Editing an antibody Fv against bacterial ribosomal protein bS6

The target is the small ribosomal subunit protein bS6: MKAYECMVLVDPTFNEADVEKIIVKVEEQIQKSGNVLDTTNRWGKRKLSYEIKKVNEAYYVLFNYKANTQFNVELDKSLKFTNGVLRHMIIASYVEKKKAPAKAMQAM

The starting Fv has a heavy (HC) and a light (LC) variable domain: VH: QVQLLESGAVLARPGTSVKISCKASGFDIKFNFTHWVKQRPGQGLEWIGGNLPEFGLTMYDPKFQGRVTITADTSTSTVFMELSSLRSEDTAVYYCARRDAYYQLYWGQGTLVTVSS VL: DIQMTQSPSSLSASVGDRVTITCKASQDIHDFLSWYQQKPEKAPKSLIYYADVLSDGVPSRFSGSGSGTDYTLTISSLQPEDFATYYCLQLYGPIYTFGGGTKVEIK

Backbone model:
């Protein structure tokens, strides 16, 4: 298993309860798959440095977890289809100390 | 491998601005947190701010809010920090750093800014 | 904002001594704490990340411990090359905070 960081931007027009429903959904997906959820960090509503999907602010949530690469494909798909998620990104923590094999792009 | 190369030392006058660059290799600055840290001579480390370009995210310590601007040019893999209205207490070494998903920092070599009064 | 109180601000010790440096956060930082060593006119060097994980190439005499708000860096047997200033950093965020630093001097 490897450590990952997932950043999620949520629609600023959602109330806090609806934002929390999205957060809980992600937490449950991580935990159901036999992965390890390390932390959920709610950064709250923050201004964007540029407009994204016609908004200038968003809720920021950061998930730190350990998982295999196949789980990340599933999480990525789930977030793409989640109403209220403006943008998401899974940061693969491949800080290579050795040569970078051709497979590094799939680890995202 | 991960490398951060900062621009050269600057001699500046009070009331002016300085813009420092940090050229990255070995990672994509668009999808990675990059941070800036100040250290005055003989003093401790102070976090200035950071950014994550893909998410429109820029964060500043309140002490620097309004005087600092962090930007990125992903086409040249370069992050910038501009500090305006320079004062003598802005004389410091300024480091850029990349944070990975393990929350380790990878440091640039530092840029000395000297504000002559 | 999360505040970091690092103590002591300085200490003097002999080669072979056990040295302990502490950082206290104003709120739970969930193990998002790192330790750095800095020698004069050099960039900081990573020692410990995620509270207790030793960075690559760092001697095993360095260790980190703690959780919640209270974190500790220990040097089990101080060596002459360990003369430096040490900093903690909370990275729970969104605003990061360094501790004030601890200057370790060799007697």
């Amino acid at each position: 298993m490897k450590a990952y960081e997932c950043m999620v931007l949520v629609d600023p027009t959602f109330n806090e309860a609806d934002v929390e429903k999205i957060i809980v959904k992600v937490e449950e997906q991580i935990q159901k798959s036999g992965n390890v959820l390390d932390t959920t960090n709610r950064w709250g509503k923050r201004k964007l440095s540029y407009e994204i999907k016609k908004v200038n602010e968003a809720y920021y949530v950061l998930f730190n977890y350990k998982a295999n690469t196949q789980f990340n494909v599933e999480l990525d798909k789930s977030l793409k289809f989640t109403n209220g998620v403006l943008r998401h990104m899974i940061i693969a923590s491949y800080v290579e100390k050795k040569k970078a094999p051709a497979k590094a792009m799939q680890a995202m | 491998q991960v490398q951060l190369l900062e621009s050269g030392a600057v001699l500046a006058r009070p009331g002016t601005s300085v813009k420092i660059s940090c050229k990255a290799s070995g990672f994509d600055i668009k999808f990675n947190f990059t941070h800036w840290v100040k250290q005055r001579p003989g003093q401790g480390l102070e976090w200035i701010g950071g950014n994550l370009p893909e998410f429109g995210l820029t964060m500043y310590d309140p002490k620097f809010q309004g005087r600092v601007t962090i930007t990125a040019d992903t086409s040249t893999s370069t992050v910038f920090m501009e500090l305006s209205s320079l004062r003598s207490e802005d004389t410091a070494v300024y480091y850029c750093a990349r944070r990975d998903a393990y929350y380790q920092l990878y440091w640039g070599q530092g840029t000395l800014v000297t504000v002559s009064s | 904002d999360i505040q970091m109180t690092q103590s002591p601000s300085s200490l003097s010790a002999s080669v072979g001594d056990r040295v302990t440096i502490t950082c206290k956060a104003s709120q739970d930082i969930h193990d998002f704490l790192s330790w750095y060593q800095q020698k004069p006119e050099k960039a900081p060097k990573s020692l410990i990340y995620y509270a207790d994980v030793l960075s690559d190439g760092v001697p095993s005499r360095f260790s980190g411990s703690g959780s919640g708000t209270d974190y500790t860096l220990t040097i089990s047997s101080l060596q002459p090359e360990d003369f430096a200033t040490y900093y903690c950093l909370q990275l729970y965020g969104p605003i990061y905070t360094f501790g004030g630093g601890t200057k370790v001097e060799i007697k």

The site spans a sheet face carrying hydrophobic M7, L9, W43 and M89 beside charged E5 and R87, the loop around S49, and the tail from S93 onward. Numbering runs sequentially along each chain, and residues without HC or LC belong to the target. All structures and binding effects here, however plausible, are computed rather than measured.

1. Do HC G to A at position 56 and HC A to Q at position 101 tend to improve or spoil binding? Result: they are predicted to improve it, and this mutant becomes the running best. In CDR-H2, HC A56 keeps glycine's backbone hydrogen bonding to S49, adds a bond to Y60, and nestles against L48, Y50 and I52. In CDR-H3, HC Q101 touches S93 as alanine does. Made together, neither edit can claim the gain.

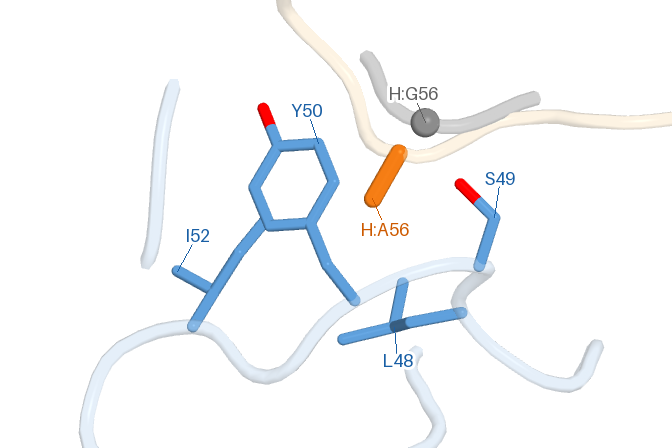
HC G to A at position 56, with the old side chain gray, the new orange, and target L48, S49, Y50 and I52 blue. These views use one predicted model apiece and draw its polar contacts as dashes; the discussion ignores those that don't recur across predictions.

2. Is the mutant with HC T to A at position 58 and LC D to S at position 31 worth pursuing? Result: not for binding, which is predicted to be unchanged. HC position 58 only grazes the target either way, and LC position 31, in CDR-L1, makes no lasting contact. Neither edit is kept.

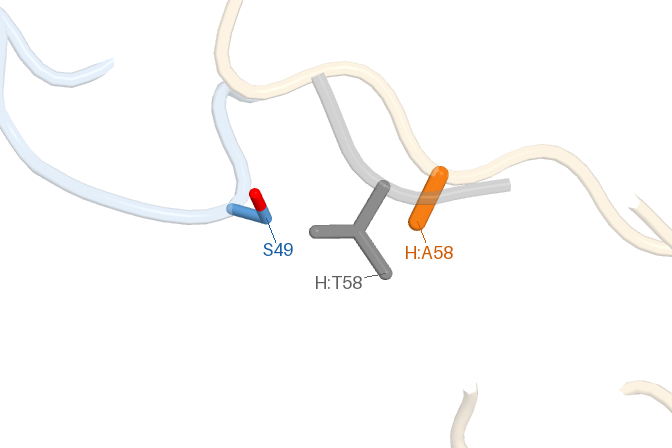
HC T to A at position 58, with target S49.

3. Would LC G to Y at position 93 leave binding unaffected? Result: no, predicted binding drops, so glycine stays. Glycine skims N41 and W43, and the much larger tyrosine only adds a brush with R42. The contacts don't explain the loss; CDR-L3 may need glycine's backbone freedom.

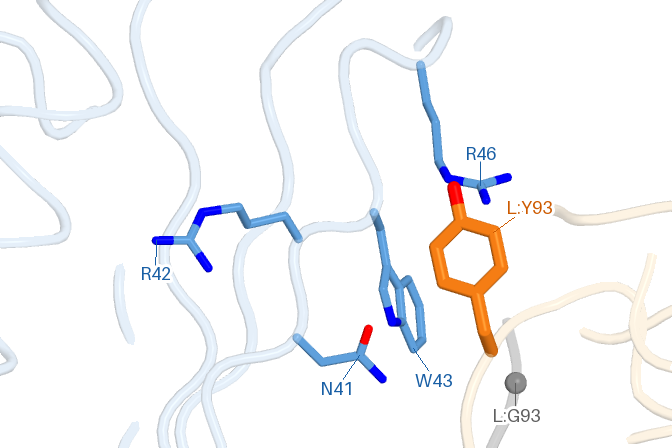
LC G to Y at position 93, with target N41, R42, W43 and R46.

4. Do HC F to M at position 31 and HC L to S at position 57 help or hurt? Result: the prediction is that they hurt, and both are dropped. HC M31 still lies against M89, but HC S57 keeps only Y60 of leucine's partners, losing W43. A small polar group probably covers that aromatic surface poorly, though the edits are not tested apart.

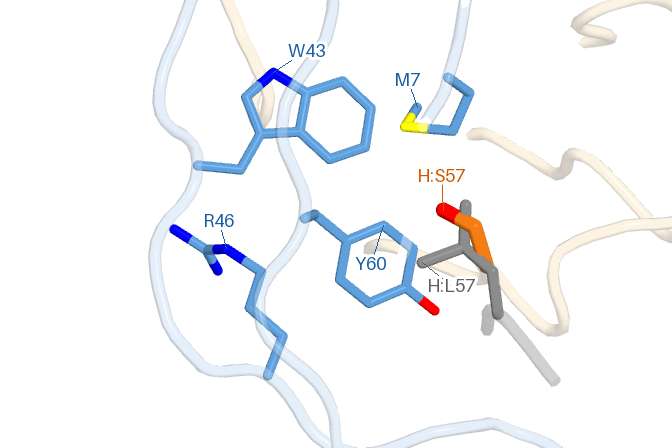
HC L to S at position 57, with target M7, W43, R46 and Y60.

5. Is LC V to N at position 53 worth pursuing? Result: yes, it is predicted to bind better and becomes the running best. Valine in CDR-L2 hardly reaches K97, whereas asparagine's amide hydrogen-bonds to the E96 backbone. HC Y103, LC Y50 and LC D31 also pick up contacts with V95, E96 and K97, respectively. A polar residue plausibly suits this charged tail.

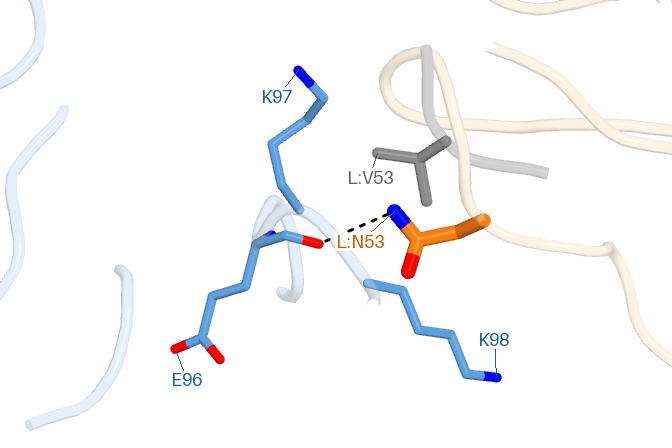
LC V to N at position 53, with target E96, K97 and K98.

6. Would LC L to N at position 91 leave binding unaffected? Result: yes, essentially, in the model, and leucine stays. Neither side chain engages the target from this CDR-L3 position. The LC G93 backbone gains a hydrogen bond to N41 while LC F32 leaves N64, perhaps an even trade.

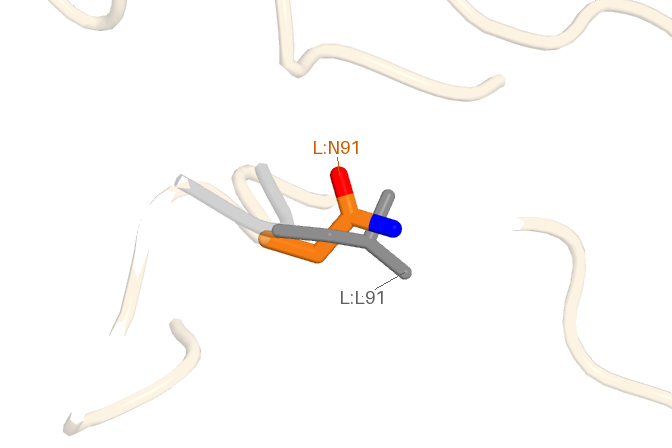
LC L to N at position 91, with no target residue near enough to draw.

7. Do HC P to K at position 53 and LC D to E at position 52 improve or spoil binding? Result: they seem to do neither in the prediction, and are set aside. HC K53 keeps the backbone bond to Y50 and also leans on that residue. The longer LC E52 gives up aspartate's contact with K97 and its bond to the K98 backbone. Gain and loss may cancel.

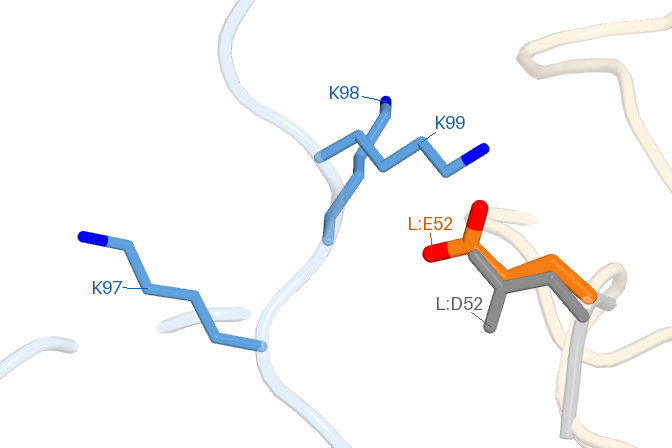
LC D to E at position 52, with target K97, K98 and K99.

8. Is the reversion HC A to G at position 56 worth pursuing? Result: not for binding, which is computed to be about the same, so alanine stays. Contacts with L48, Y50 and Y60 go, but backbone bonding to S49 survives. The methyl thus looks dispensable here, which hints, without proof, that HC Q101 matters more to the first mutant.

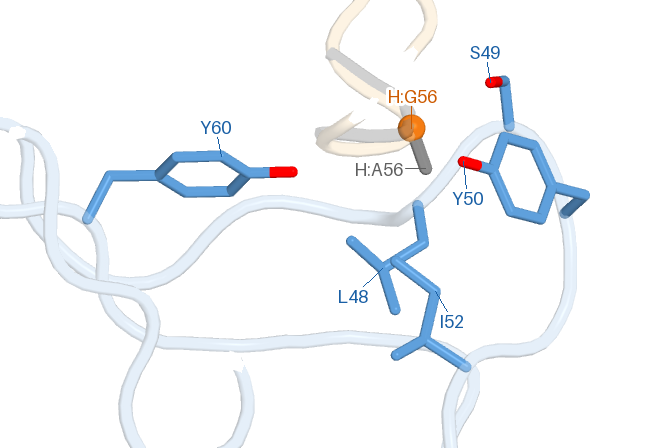
HC A to G at position 56, with target L48, S49, Y50, I52 and Y60.

9. Would LC P to D at position 94 leave binding unaffected? Result: no, it is expected to fall, and proline stays. Proline rests on W43 and R46; aspartate keeps W43 and forms a salt bridge with R46. However, HC Y103 and LC Y50 lose contacts on the tail. An exposed salt bridge may not repay those losses or the rigidity proline gives CDR-L3.

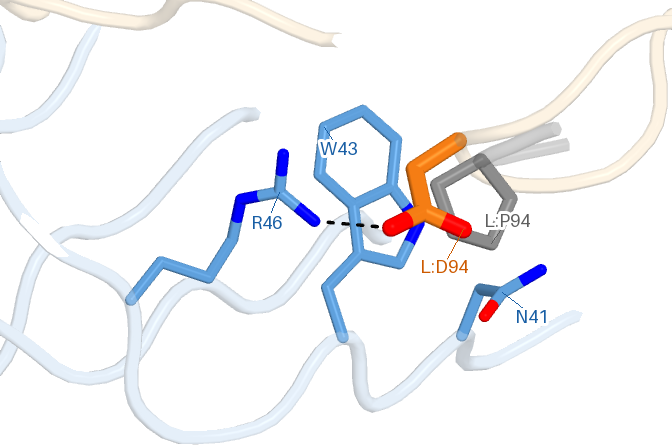
LC P to D at position 94, with target N41, W43 and R46.

10. Do HC F to Y at position 33 and HC F to M at position 55 help or hurt? Result: they are predicted to help, giving a new running best. In CDR-H1, HC Y33 trades W43 for E5 and M7, hydrogen-bonding to E5. Flexible HC M55 fills phenylalanine's place among M7, L9, R87, H88 and M89, meeting Y60 only by a backbone bond. HC L52 settles onto M7 and M89, while HC E54 loses its salt bridge to R87. The new bond or the repacking could be responsible.

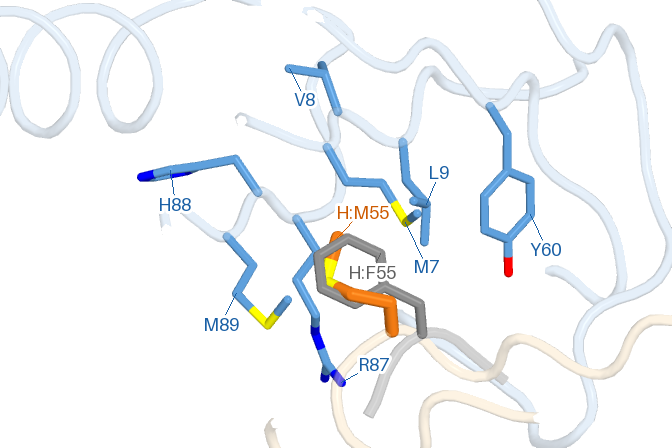
HC F to M at position 55, with target M7, V8, L9, Y60 and R87 to M89.

11. Is LC Y to S at position 92 worth pursuing? Result: predicted binding is unchanged, so tyrosine stays. Serine loses the ring's contact with N41 but keeps the backbone hydrogen bond, which suggests the ring adds little.

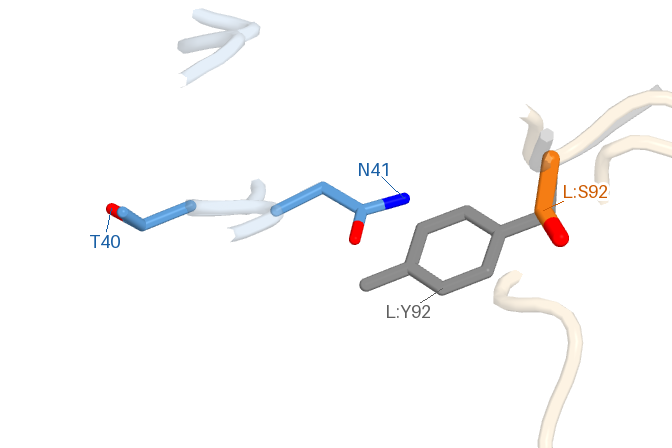
LC Y to S at position 92, with target T40 and N41.

12. Would LC Y to M at position 50 leave binding unaffected? Result: yes, essentially, as modelled, and it is not kept. Tyrosine lies along V95, E96 and K97, while methionine finds no stable partner. The Fv shifts, bringing HC F31 onto M89 and HC Y33 onto I91, which may compensate.

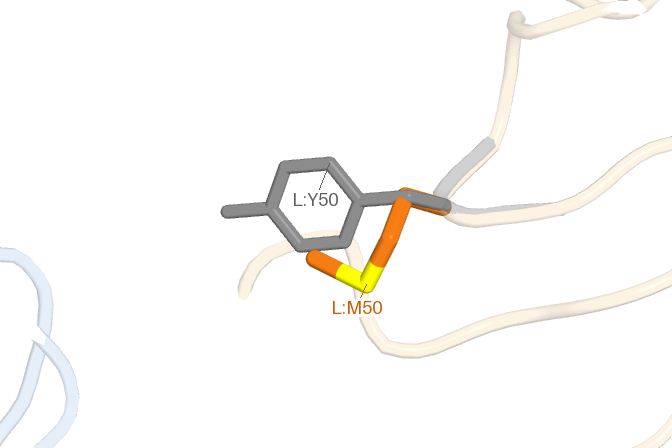
LC Y to M at position 50, the old binder laid onto the new pose, with no target residue near enough to draw.

13. Do HC Y to P at position 102 and LC F to Y at position 32 improve or spoil binding? Result: neither, by prediction, and both are left behind. Proline largely withdraws from Y94, as does neighboring HC Q101. LC Y32 loses V95, but its hydroxyl bonds to N64, possibly offsetting the looser tail.

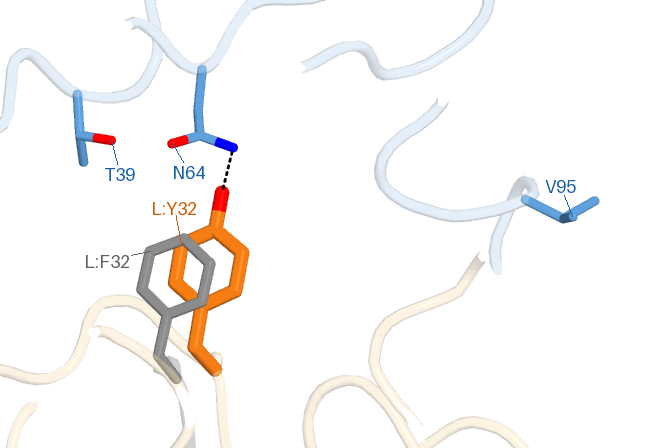
LC F to Y at position 32, with target T39, N64 and V95.

14. Is LC Y to W at position 50 worth pursuing? Result: not for predicted binding, which holds level, so tyrosine stays. The larger ring leaves V95 to K97 and merely brushes A3 as the Fv shifts. As with methionine, this grip on the tail appears optional.

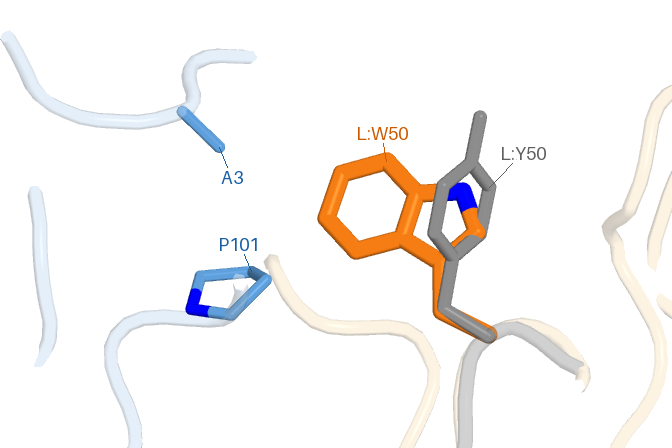
LC Y to W at position 50, the old binder laid onto the new pose, with target A3 and P101.

15. Would HC Y to W at position 102 leave binding unaffected? Result: yes, the computed effect is negligible, and it is not kept. Tryptophan reaches V95 as well as Y94, but HC Y103 loses V95 and LC D31 loses its salt bridge to K97. Extra bulk seems only to redistribute contacts.

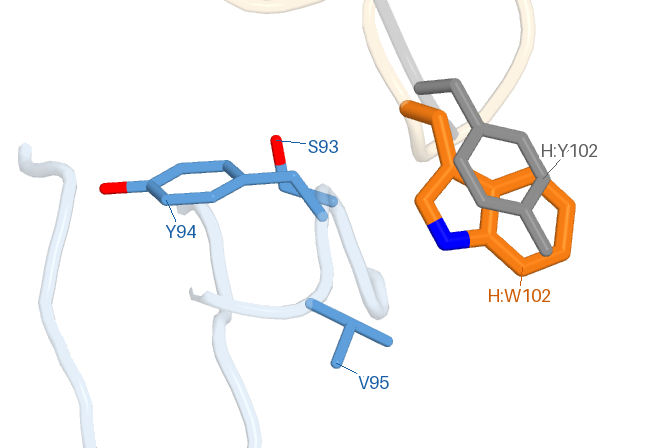
HC Y to W at position 102, with target S93, Y94 and V95.

16. Does HC Y to R at position 102 help or hurt? Result: it is predicted to do neither, so tyrosine stays. Arginine lies against Y94 as tyrosine does, without forming a salt bridge. This CDR-H3 position appears tolerant of both size and charge.

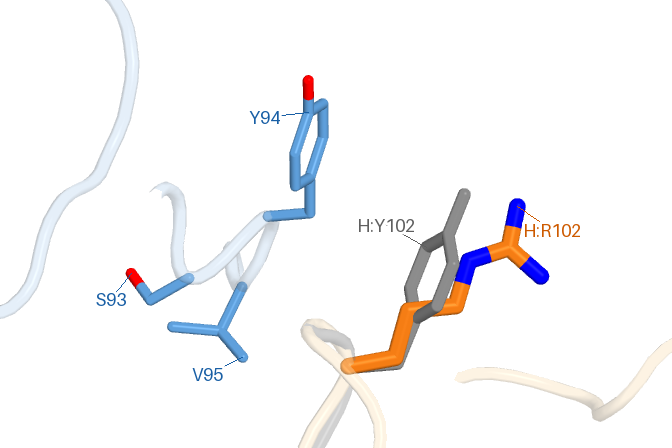
HC Y to R at position 102, with target S93, Y94 and V95.

17. Is LC N to T at position 53 worth pursuing? Result: expected binding is about the same, and asparagine stays. Threonine loses E96 and K98, and the Fv shifts toward M89, I91 and A92. The E96 bond is therefore probably not essential; being polar, unlike valine, may matter more.

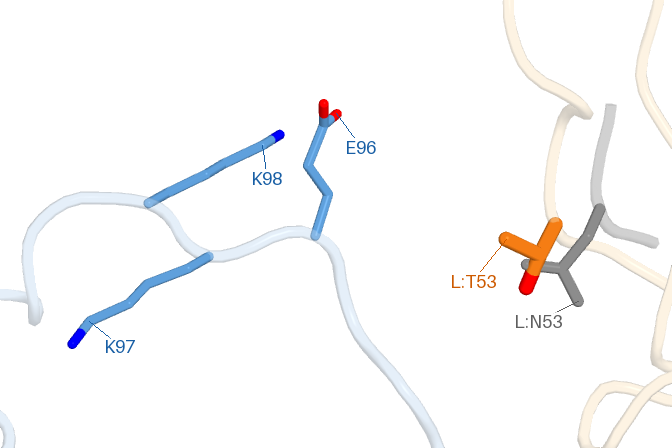
LC N to T at position 53, with target E96, K97 and K98.

The best design overall is mutant 10, carrying HC Y33, HC M55, HC A56, HC Q101 and LC N53. It is predicted to bind far better than the start, with a confidently modelled interface: VH: QVQLLESGAVLARPGTSVKISCKASGFDIKFNYTHWVKQRPGQGLEWIGGNLPEMALTMYDPKFQGRVTITADTSTSTVFMELSSLRSEDTAVYYCARRDQYYQLYWGQGTLVTVSS VL: DIQMTQSPSSLSASVGDRVTITCKASQDIHDFLSWYQQKPEKAPKSLIYYADNLSDGVPSRFSGSGSGTDYTLTISSLQPEDFATYYCLQLYGPIYTFGGGTKVEIK

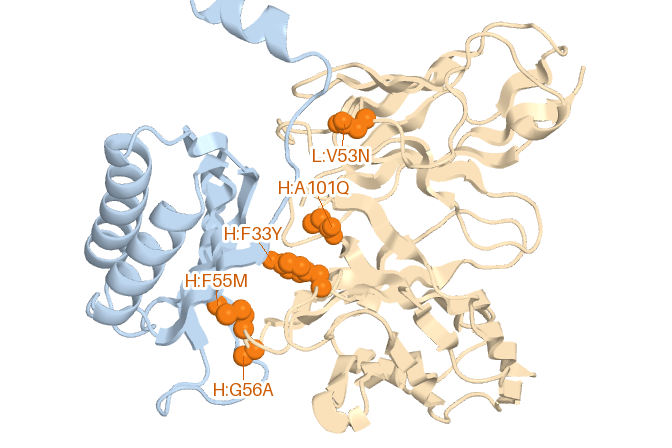
The final complex, target pale blue and binder pale orange, with side chains changed from the start as orange spheres.

What does this target want? The predictions favor hydrophobic CDR-H2 side chains, HC L52, HC M55 and HC L57, over M7, L9, W43, Y60 and M89, with a small residue at HC position 56 whose backbone pairs with S49. They favor polar partners for E5, supplied by HC Y33, HC R99 and HC Y103. Along the tail, they favor HC Q101 beside Y94 and a polar residue at LC position 53, while LC positions 50 and 92 and HC position 102 tolerate change.

They disfavor tyrosine in place of LC G93, aspartate in place of LC P94 despite its salt bridge, and serine at HC position 57 combined with methionine at HC position 31.